The binder covers a patch of CsgD, the probable csgAB operon transcriptional regulatory protein of Salmonella typhimurium, where a loop with exposed backbone leads into a helix bearing both polar and hydrophobic side chains. All structures and binding effects here are computed, and none of these binders has been made or assayed.

Target sequence: MFNEVHSSHGHTLLLITKPSLQATALLQHLKQSLAITGKLHNIQRSLEDISAGCIVLMDMMEADKKLIHYWQDNLSRKNNNIKTLLLNTPDDYPYREIENWPHINGVFYATEDQEHVVSGLQGILRGECYFSQKLASYLITHSGNYRYNSTESALLTHREKEILNKLRIGASNNEIARSLFISENTVKTHLYNLFKKIAVKNRTQAVSWANDNLRR

Starting minibinder, 76 residues: SGLSPGEQEELPRIENAAFEKLLKRLVREKIYKVKEPRGRRILRGILIYYSNQPQYTKEFRDFLRRSLAENEAQDQ

The predicted pose of the binder on its target:
């Protein structure tokens, strides 16, 4: 029998969602199944302090863009030892947006049943992260992209930055090829590798990424 | 659609095998390049999780466990 599970965790559960009988019932079930303490917090209300060692469950069904921005900013200001997990996440929520969540340790999609949420959280207490096959592959590929106050785009090559800047001004693949003195097929290869590297699916997303991450 | 009943029942096995191959390659190529501490903790958590999933082969799970040990040695 592991004594470690009983007393040395220091973990508590913070369920951030719209208050309801269903949310209260979920919290009680999780508390009992995990043998930890927990609190429910109204997603519409600000929160100044979060306990060290807190496991935050963010209900994505109840989060609009403004709430997502607020909670990402709020959680980014908290100490280490906080673990963030997303709950009821839409299946098409972009992987790059998942990376924007501070202290991200797992994602429960809207299709997950409650039993999988319980088992996933038990794994979190054991030191696991709860990510699907595809998301795990993405995170390993891009795990070196976290930055402290460093220059943006430090991981991009000079050529990759040139290509992104030409995309920002609307250049076609042919125009990029001509300006860089390479073939259109070479440009397509560079774009494929670049889109994979910055985790975007198309040209429009790449331009948006560049506007957010590159200077002028 | 267009798949036999036997092929439909094999799709999860095929997907798991493809994931094993892909993740092994990514771990070999990337594990020594993750220098940021948060990224290292996430990588560790992913490897621990998948090393415990019985749907994957023993060879894959053992590879992940060895990679965890090597990653921890580098943190010293």
């Amino acid at each position: 029998m592991f004594n470690e599970v009983h007393s040395s965790h220091g973990h508590t559960l913070l369920l951030i969602t719209k208050p309801s009988l269903q949310a209260t019932a979920l919290l009680q079930h999780l508390k009992q199944s995990l043998a930890i303490t927990g609190k429910l917090h109204n997603i519409q209300r600000s929160l100044e302090d979060i306990s060290a060692g807190c496991i935050v469950l963010m209900d994505m069904m109840e989060a609009d863009k403004k709430l997502i921005h607020y909670w990402q900013d709020n959680l980014s200001r908290k100490n280490n030892n906080i673990k963030t997990l997303l709950l009821n996440t839409p299946d098409d929520y972009p992987y790059r947006e998942i990376e924007n969540w501070p202290h991200i340790n797992g994602v429960f999609y809207a299709t997950e049943d409650q039993e999988h949420v319980v088992s996933g959280l038990q794994g979190i207490l054991r030191g696991e992260c709860y990510f699907s096959q595809k998301l795990a592959s993405y995170l390993i590929t891009h795990s070196g992209n976290y930055r402290y106050n460093s220059t943006e785009s430090a991981l991009l090559t000079h050529r990759e930055k040139e290509i992104l800047n030409k995309l920002r001004i609307g250049a076609s693949n042919n125009e990029i090829a001509r300006s860089l003195f390479i073939s259109e097929n070479t440009v397509k290869t560079h774009l494929y590798n670049l889109f994979k590297k910055i985790a975007v699916k198309n040209r429009t997303q790449a331009v948006s990424w560049a506007n957010d991450n590159l200077r002028r | 659609s267009g798949l036999s009943p036997g092929e439909q029942e094999e799709l999860p096995r095929i997907e798991n095998a493809a994931f094993e191959k892909l993740l092994k390659r990514l771990v070999r190529e990337k594990i020594y390049k993750v220098k940021e501490p948060r990224g290292r903790r996430i990588l560790r958590g992913i490897l621990i999780y998948y090393s415990n999933q019985p749907q994957y082969t023993k060879e894959f799970r053992d590879f992940l466990r060895r990679s965890l040990a090597e990653n921890e040695a580098q943190d010293q």

The binder's helix 1 lies against target Q133, S137 and I140, while helix 2 covers the target loop from E128 to S132 and the helix that follows. Each design is built on the running best and compared with it.

What does Y50T, in the binder's helix 2, do to the starting design?

Prediction: Affinity is expected to fall sharply. Binder Y50 rests against target Q133 and hydrogen-bonds to the backbone of F131, S132 and Q133. With threonine, the binder cannot be placed reliably, plausibly because so short a side chain cannot fill the ring's space.

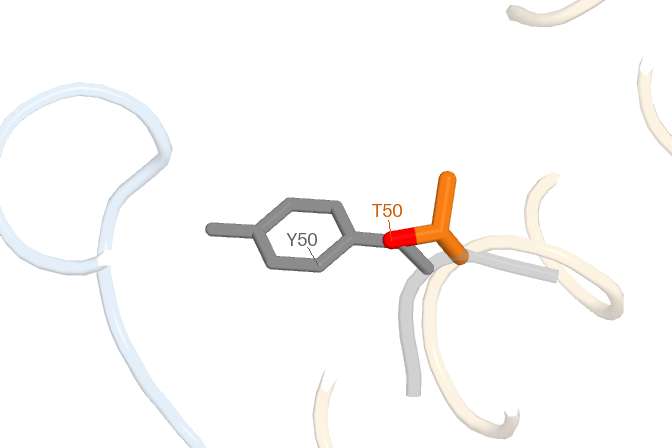
Y50T, with the old binder overlaid on the new pose, the old side chain gray and the new orange; target residues, otherwise blue, are too distant to be drawn. These views use one predicted model apiece and draw its polar contacts as dashes; the text follows the consensus of the predictions, so the two can differ.

How do K33E in helix 1 and R41M in helix 2 fare together?

Prediction: The modelled interface improves, and both edits enter the running best. Binder M41 settles against target N105, where arginine had no stable contact, while position 33 has no steady partner either way. Binder K30 also gains target T141, and binder R38 hydrogen-bonds to the target backbone at E99 and W101. Neither edit can be credited alone.

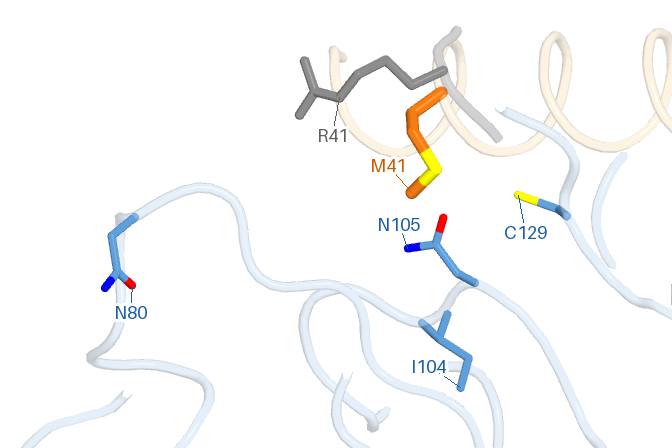
R41M, with target N80, I104, N105 and C129.

What follows from M41R and L43F, both in helix 2?

Prediction: This design comes out far behind. Binder position 41 trades its packing on target N105 for a glancing contact with C129. F43 reaches target L139 and Y146 as well as leucine's partner I140, but binder L26 and K30 lose contacts with the target helix. The larger ring may disturb its neighbours, though the edits are not separated.

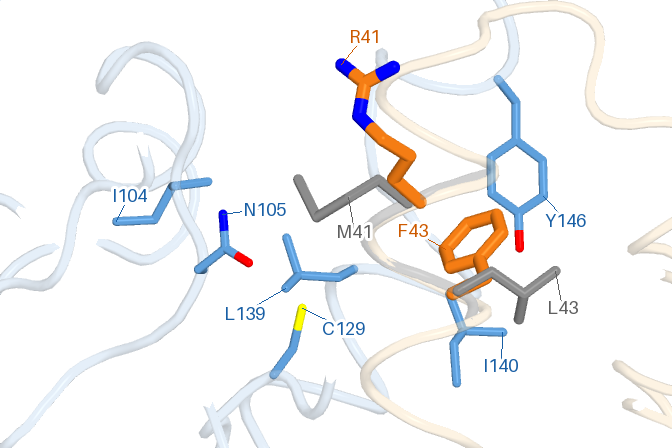
L43F and M41R, with target I104, N105, C129, L139, I140 and Y146.

What is the effect of G45R in helix 2?

Prediction: The edit is predicted to destabilize the complex severely. Binder G45 shares a backbone-to-backbone hydrogen bond with target C129. Arginine loses it and lies near the positive target K83, despite new hydrogen bonds to N105 and the backbone of I124 and E128. Glycine probably permits a close approach that a side chain obstructs.

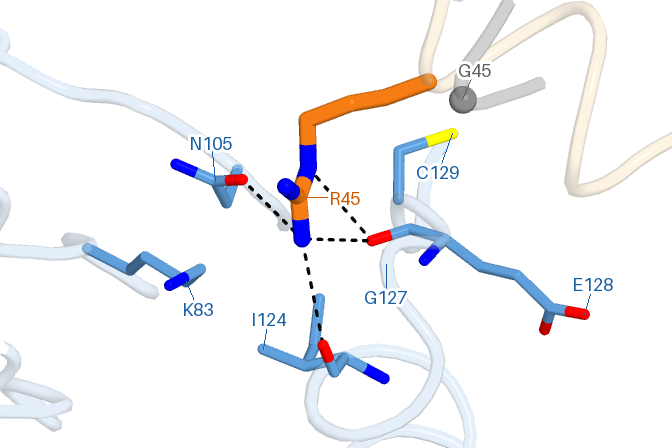
G45R, with target K83, N105, I124, G127, E128 and C129.

How does the complex respond to I46Y in helix 2?

Prediction: The modelled interface deteriorates greatly. Binder I46 nestles among the hydrophobic target residues F131, A136 and I140, whereas the tyrosine design finds no dependable placement. The site is probably too tight for a large ring with a polar tip.

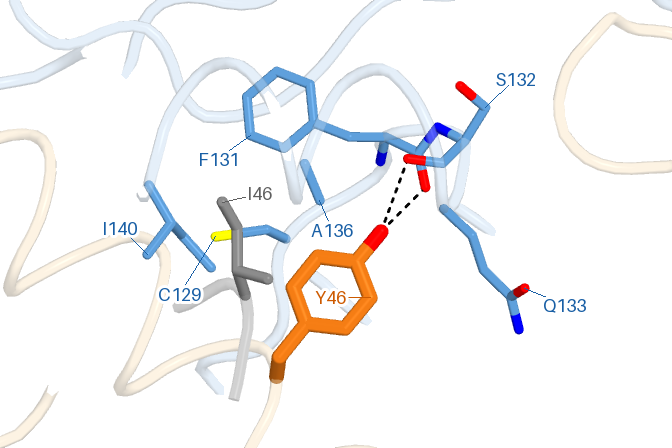
I46Y, with target C129, F131, S132, Q133, A136 and I140.

What happens when helix 2 takes M41R and I48R?

Prediction: Computed affinity rises slightly, making this the running best. Binder R48 keeps isoleucine's contact with target E128, and also lies against G127 and hydrogen-bonds to its backbone. R41 gives up target N105 and only grazes C129. A long, positive side chain beside an acidic loop residue is a plausible source of the gain, but I48R is not tested alone.

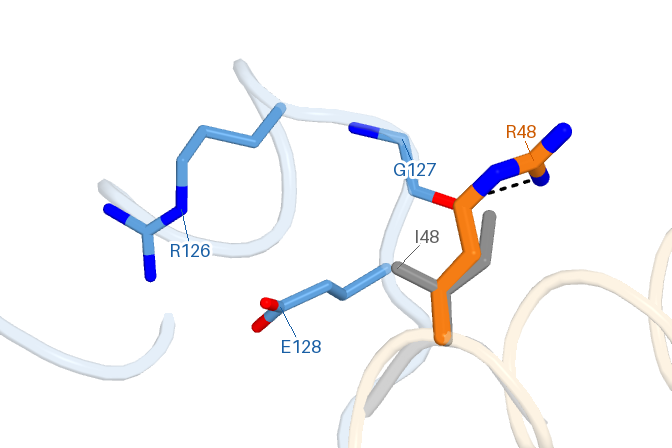
I48R, with the old binder overlaid on the new pose, beside target R126, G127 and E128.

Where do E15H in helix 1 and G39T in helix 2 leave the design?

Prediction: It comes out far behind. Binder position 15 still only brushes the target around Q133. T39 hydrogen-bonds to target R147, where glycine skimmed S143, but the binder shifts, and its L26 and K30 lose their packing on target S137, I140 and T141. That displacement may be the cost, whichever edit causes it.

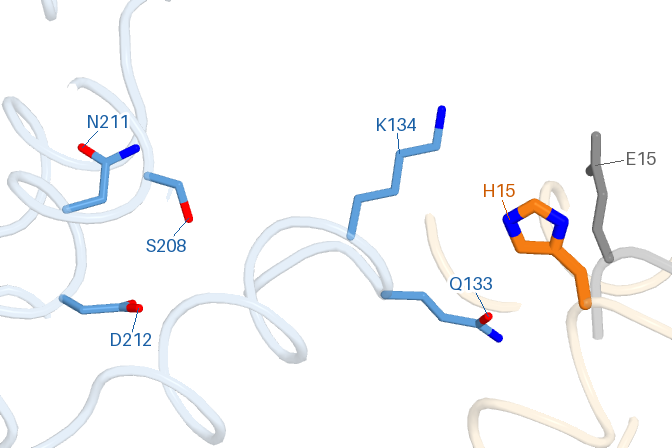
E15H, with target Q133, K134, S208, N211 and D212.

What about L3Q, in the binder's opening loop, with G39H in helix 2?

Prediction: Modelled affinity is about level, and neither edit is kept. Binder Q3 brushes target S132 and Q133, where leucine had no steady partner. H39 goes beyond glycine's faint contact to lie against target S143, G144 and Y146, hydrogen-bonding to the G144 backbone. The binder shifts and its Y50 loses the bond to target S132, so gains and losses may cancel.

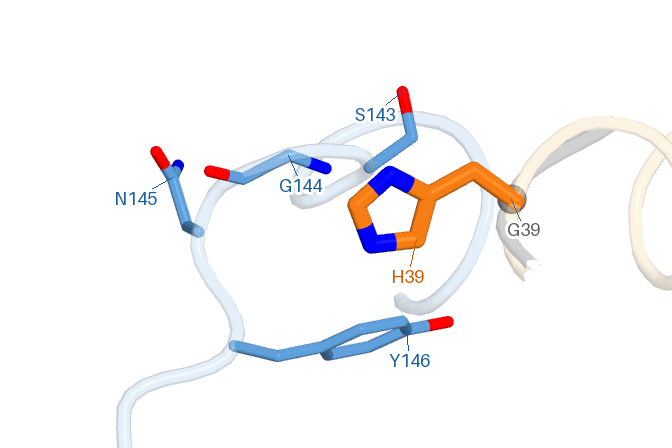
G39H, with target S143, G144, N145 and Y146.

How do the adjacent helix 1 edits E15Q and N16H compare with the running best?

Prediction: They come out roughly even and are set aside. Binder position 15 skims target Q133 either way, while H16 exchanges asparagine's hydrogen bond to Q133 for a light touch. That bond appears dispensable in this setting.

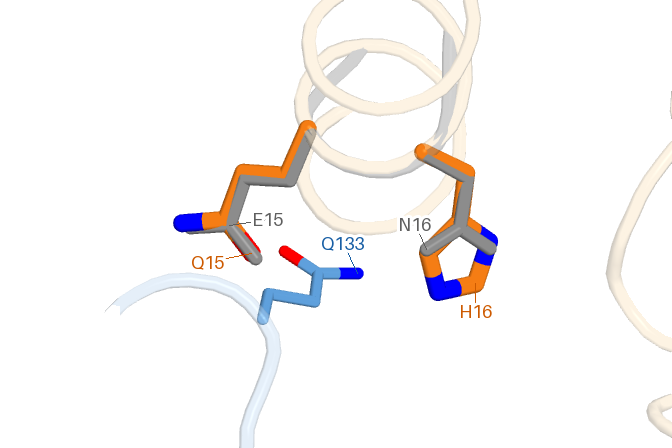
E15Q and N16H, with the old binder overlaid on the new pose, beside target Q133.

What results from E15R in helix 1 with Y50F in helix 2?

Prediction: Expected affinity hardly moves, and the running best stands. Binder F50 loses tyrosine's hydrogen bonds to the target backbone but sits against Q133 and A136. R15 meets target Q133 more fully than glutamate did. Set beside Y50T, this suggests that the ring matters more than its hydroxyl, although R15 could be masking a loss.

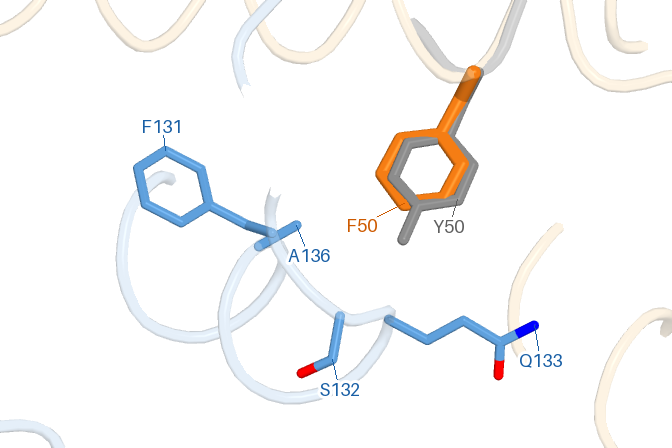
Y50F, with target F131, S132, Q133 and A136.

What does P12Q do in helix 1?

Prediction: It is predicted to stabilize the complex slightly and joins the running best. Binder P12 has no lasting target contact, and glutamine only just reaches target Q133, so the contacts explain little. Replacing proline, which lacks a backbone amide hydrogen, may favor the helix.

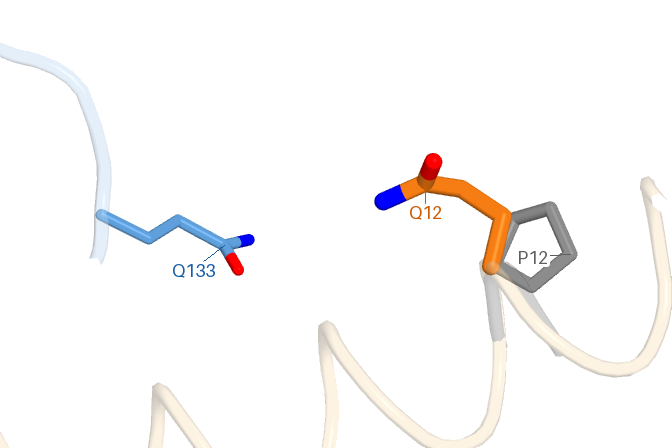
P12Q, with the old binder overlaid on the new pose, beside target Q133.

How does G45L in helix 2 fare?

Prediction: Computed affinity falls steeply. Binder L45 presses against target C129 without glycine's backbone hydrogen bond, and binder R38 and R41 lose contacts with target W101 and H103, respectively. Since neutral leucine and charged arginine both cost so much, bulk is the likelier shared cause.

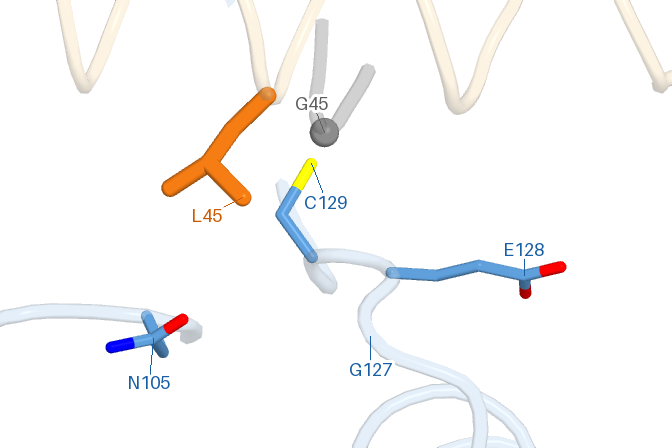
G45L, with target N105, G127, E128 and C129.

What comes of V34I, in the loop after helix 1, with L43F in helix 2?

Prediction: The modelled interface is about as good as before, and the edits are not carried forward. Both larger side chains keep their partners, binder I34 on target S143 and binder F43 on target I140. Binder E36 gains contacts with target S150 and T151, with no evident net benefit.

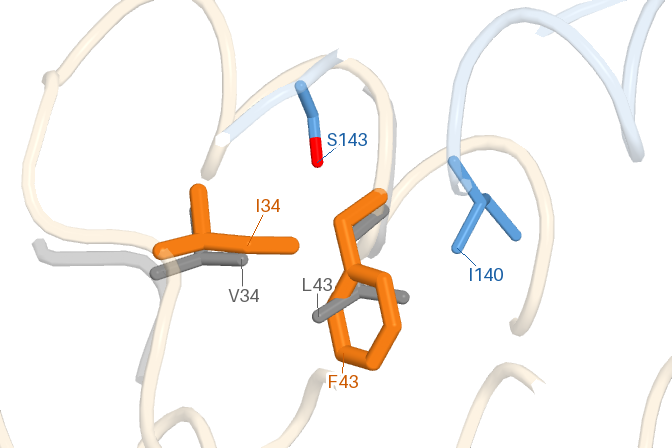
V34I and L43F, with target I140 and S143.

What is the outcome of F19N in helix 1 with I42W in helix 2?

Prediction: The pair is predicted to destabilize the complex greatly. Binder N19 retains phenylalanine's partner, target Q133, and adds a hydrogen bond to R215. W42 extends from isoleucine's partner, target L139, to I104, F131 and H142. Yet the binder moves, breaking its N16 bond to target Q133 and its K30 bond to target T141. Either tryptophan's bulk or the loss of the phenylalanine ring could be responsible.

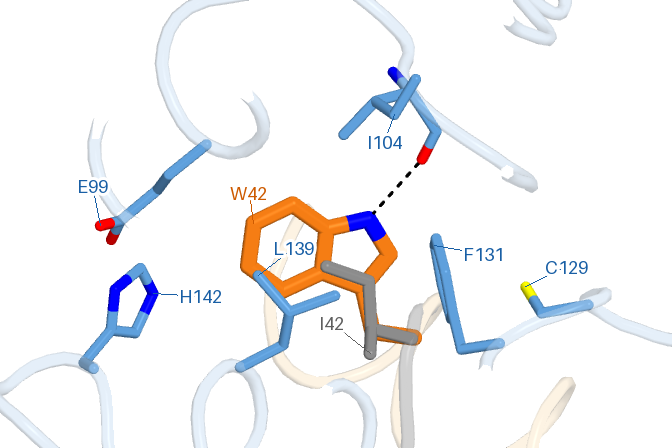
I42W, with the old binder overlaid on the new pose, beside target E99, I104, C129, F131, L139 and H142.

How does helix 2 respond to R38K with L43F?

Prediction: The design comes out behind. Binder R38 hydrogen-bonds to the backbone of target E99 and W101 and leans on Y146. Lysine instead meets target Y148 and forms a salt bridge with E152. The binder shifts, with F43 leaving target I140 to graze N145. Lysine may be unable to replace arginine's forked set of hydrogen-bond donors, but L43F could also contribute.

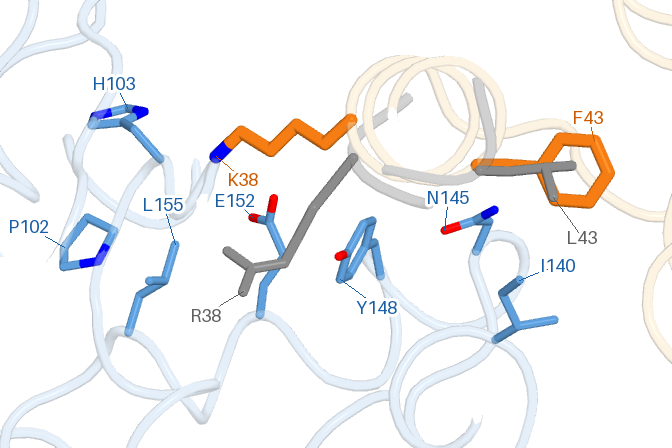
R38K and L43F, with target P102, H103, I140, N145, Y148, E152 and L155.

What do L22A in helix 1 and R41Y in helix 2 change?

Prediction: Modelled affinity stays much the same, and the running best is retained. Binder A22 loses only leucine's faint contact with target S137. In the running best, binder R41 rests on target H103 and bonds to the I104 backbone, whereas Y41 bonds to N105 and lies against C129. Binder R38 loses its bonds to the target backbone, perhaps offsetting the new contacts.

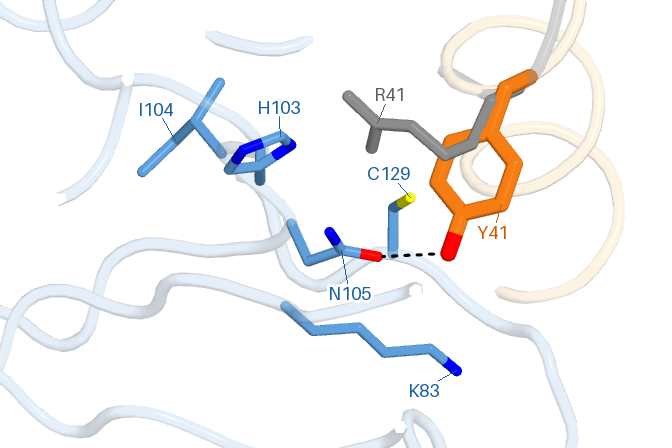
R41Y, with target K83, H103, I104, N105 and C129.

The overall best design carries P12Q, K33E and I48R, with position 41 back at arginine. It comes out far ahead of the start in the prediction, and its interface is modelled with confidence.

Final sequence: SGLSPGEQEELQRIENAAFEKLLKRLVREKIYEVKEPRGRRILRGILRYYSNQPQYTKEFRDFLRRSLAENEAQDQ

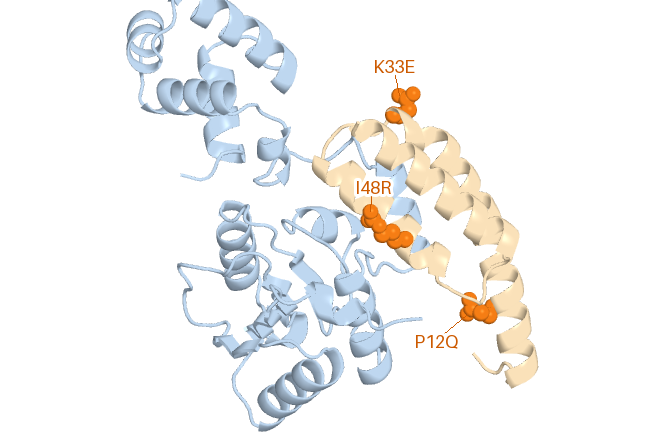
The whole final complex, with the target pale blue, the binder pale orange and the side chains that differ from the start as orange spheres.

Against this target, the predictions favor a binder whose helix 2 fits closely: glycine at 45 for the backbone bond to target C129, isoleucine at 46 among target F131, A136 and I140, and an aromatic ring at 50 against target Q133. With less certainty, because the evidence comes from paired edits, they favor arginine at 48 beside target G127 and E128, arginine at 38 for the backbone of target E99 and W101, and aliphatic side chains at 42 and 43 on target L139 and I140.

In the binder's helix 1, the predictions slightly prefer glutamine to proline at 12, and the best design keeps F19, L26 and K30 against the target helix. Binder positions 16, 22 and 41 appear more tolerant. The changes to avoid, as modelled, are a bulky side chain at 45, a large polar ring at 46 and a small residue at 50. Extra contacts deserve caution when they move the binder, since none of the designs with a shifted pose comes out ahead in the prediction.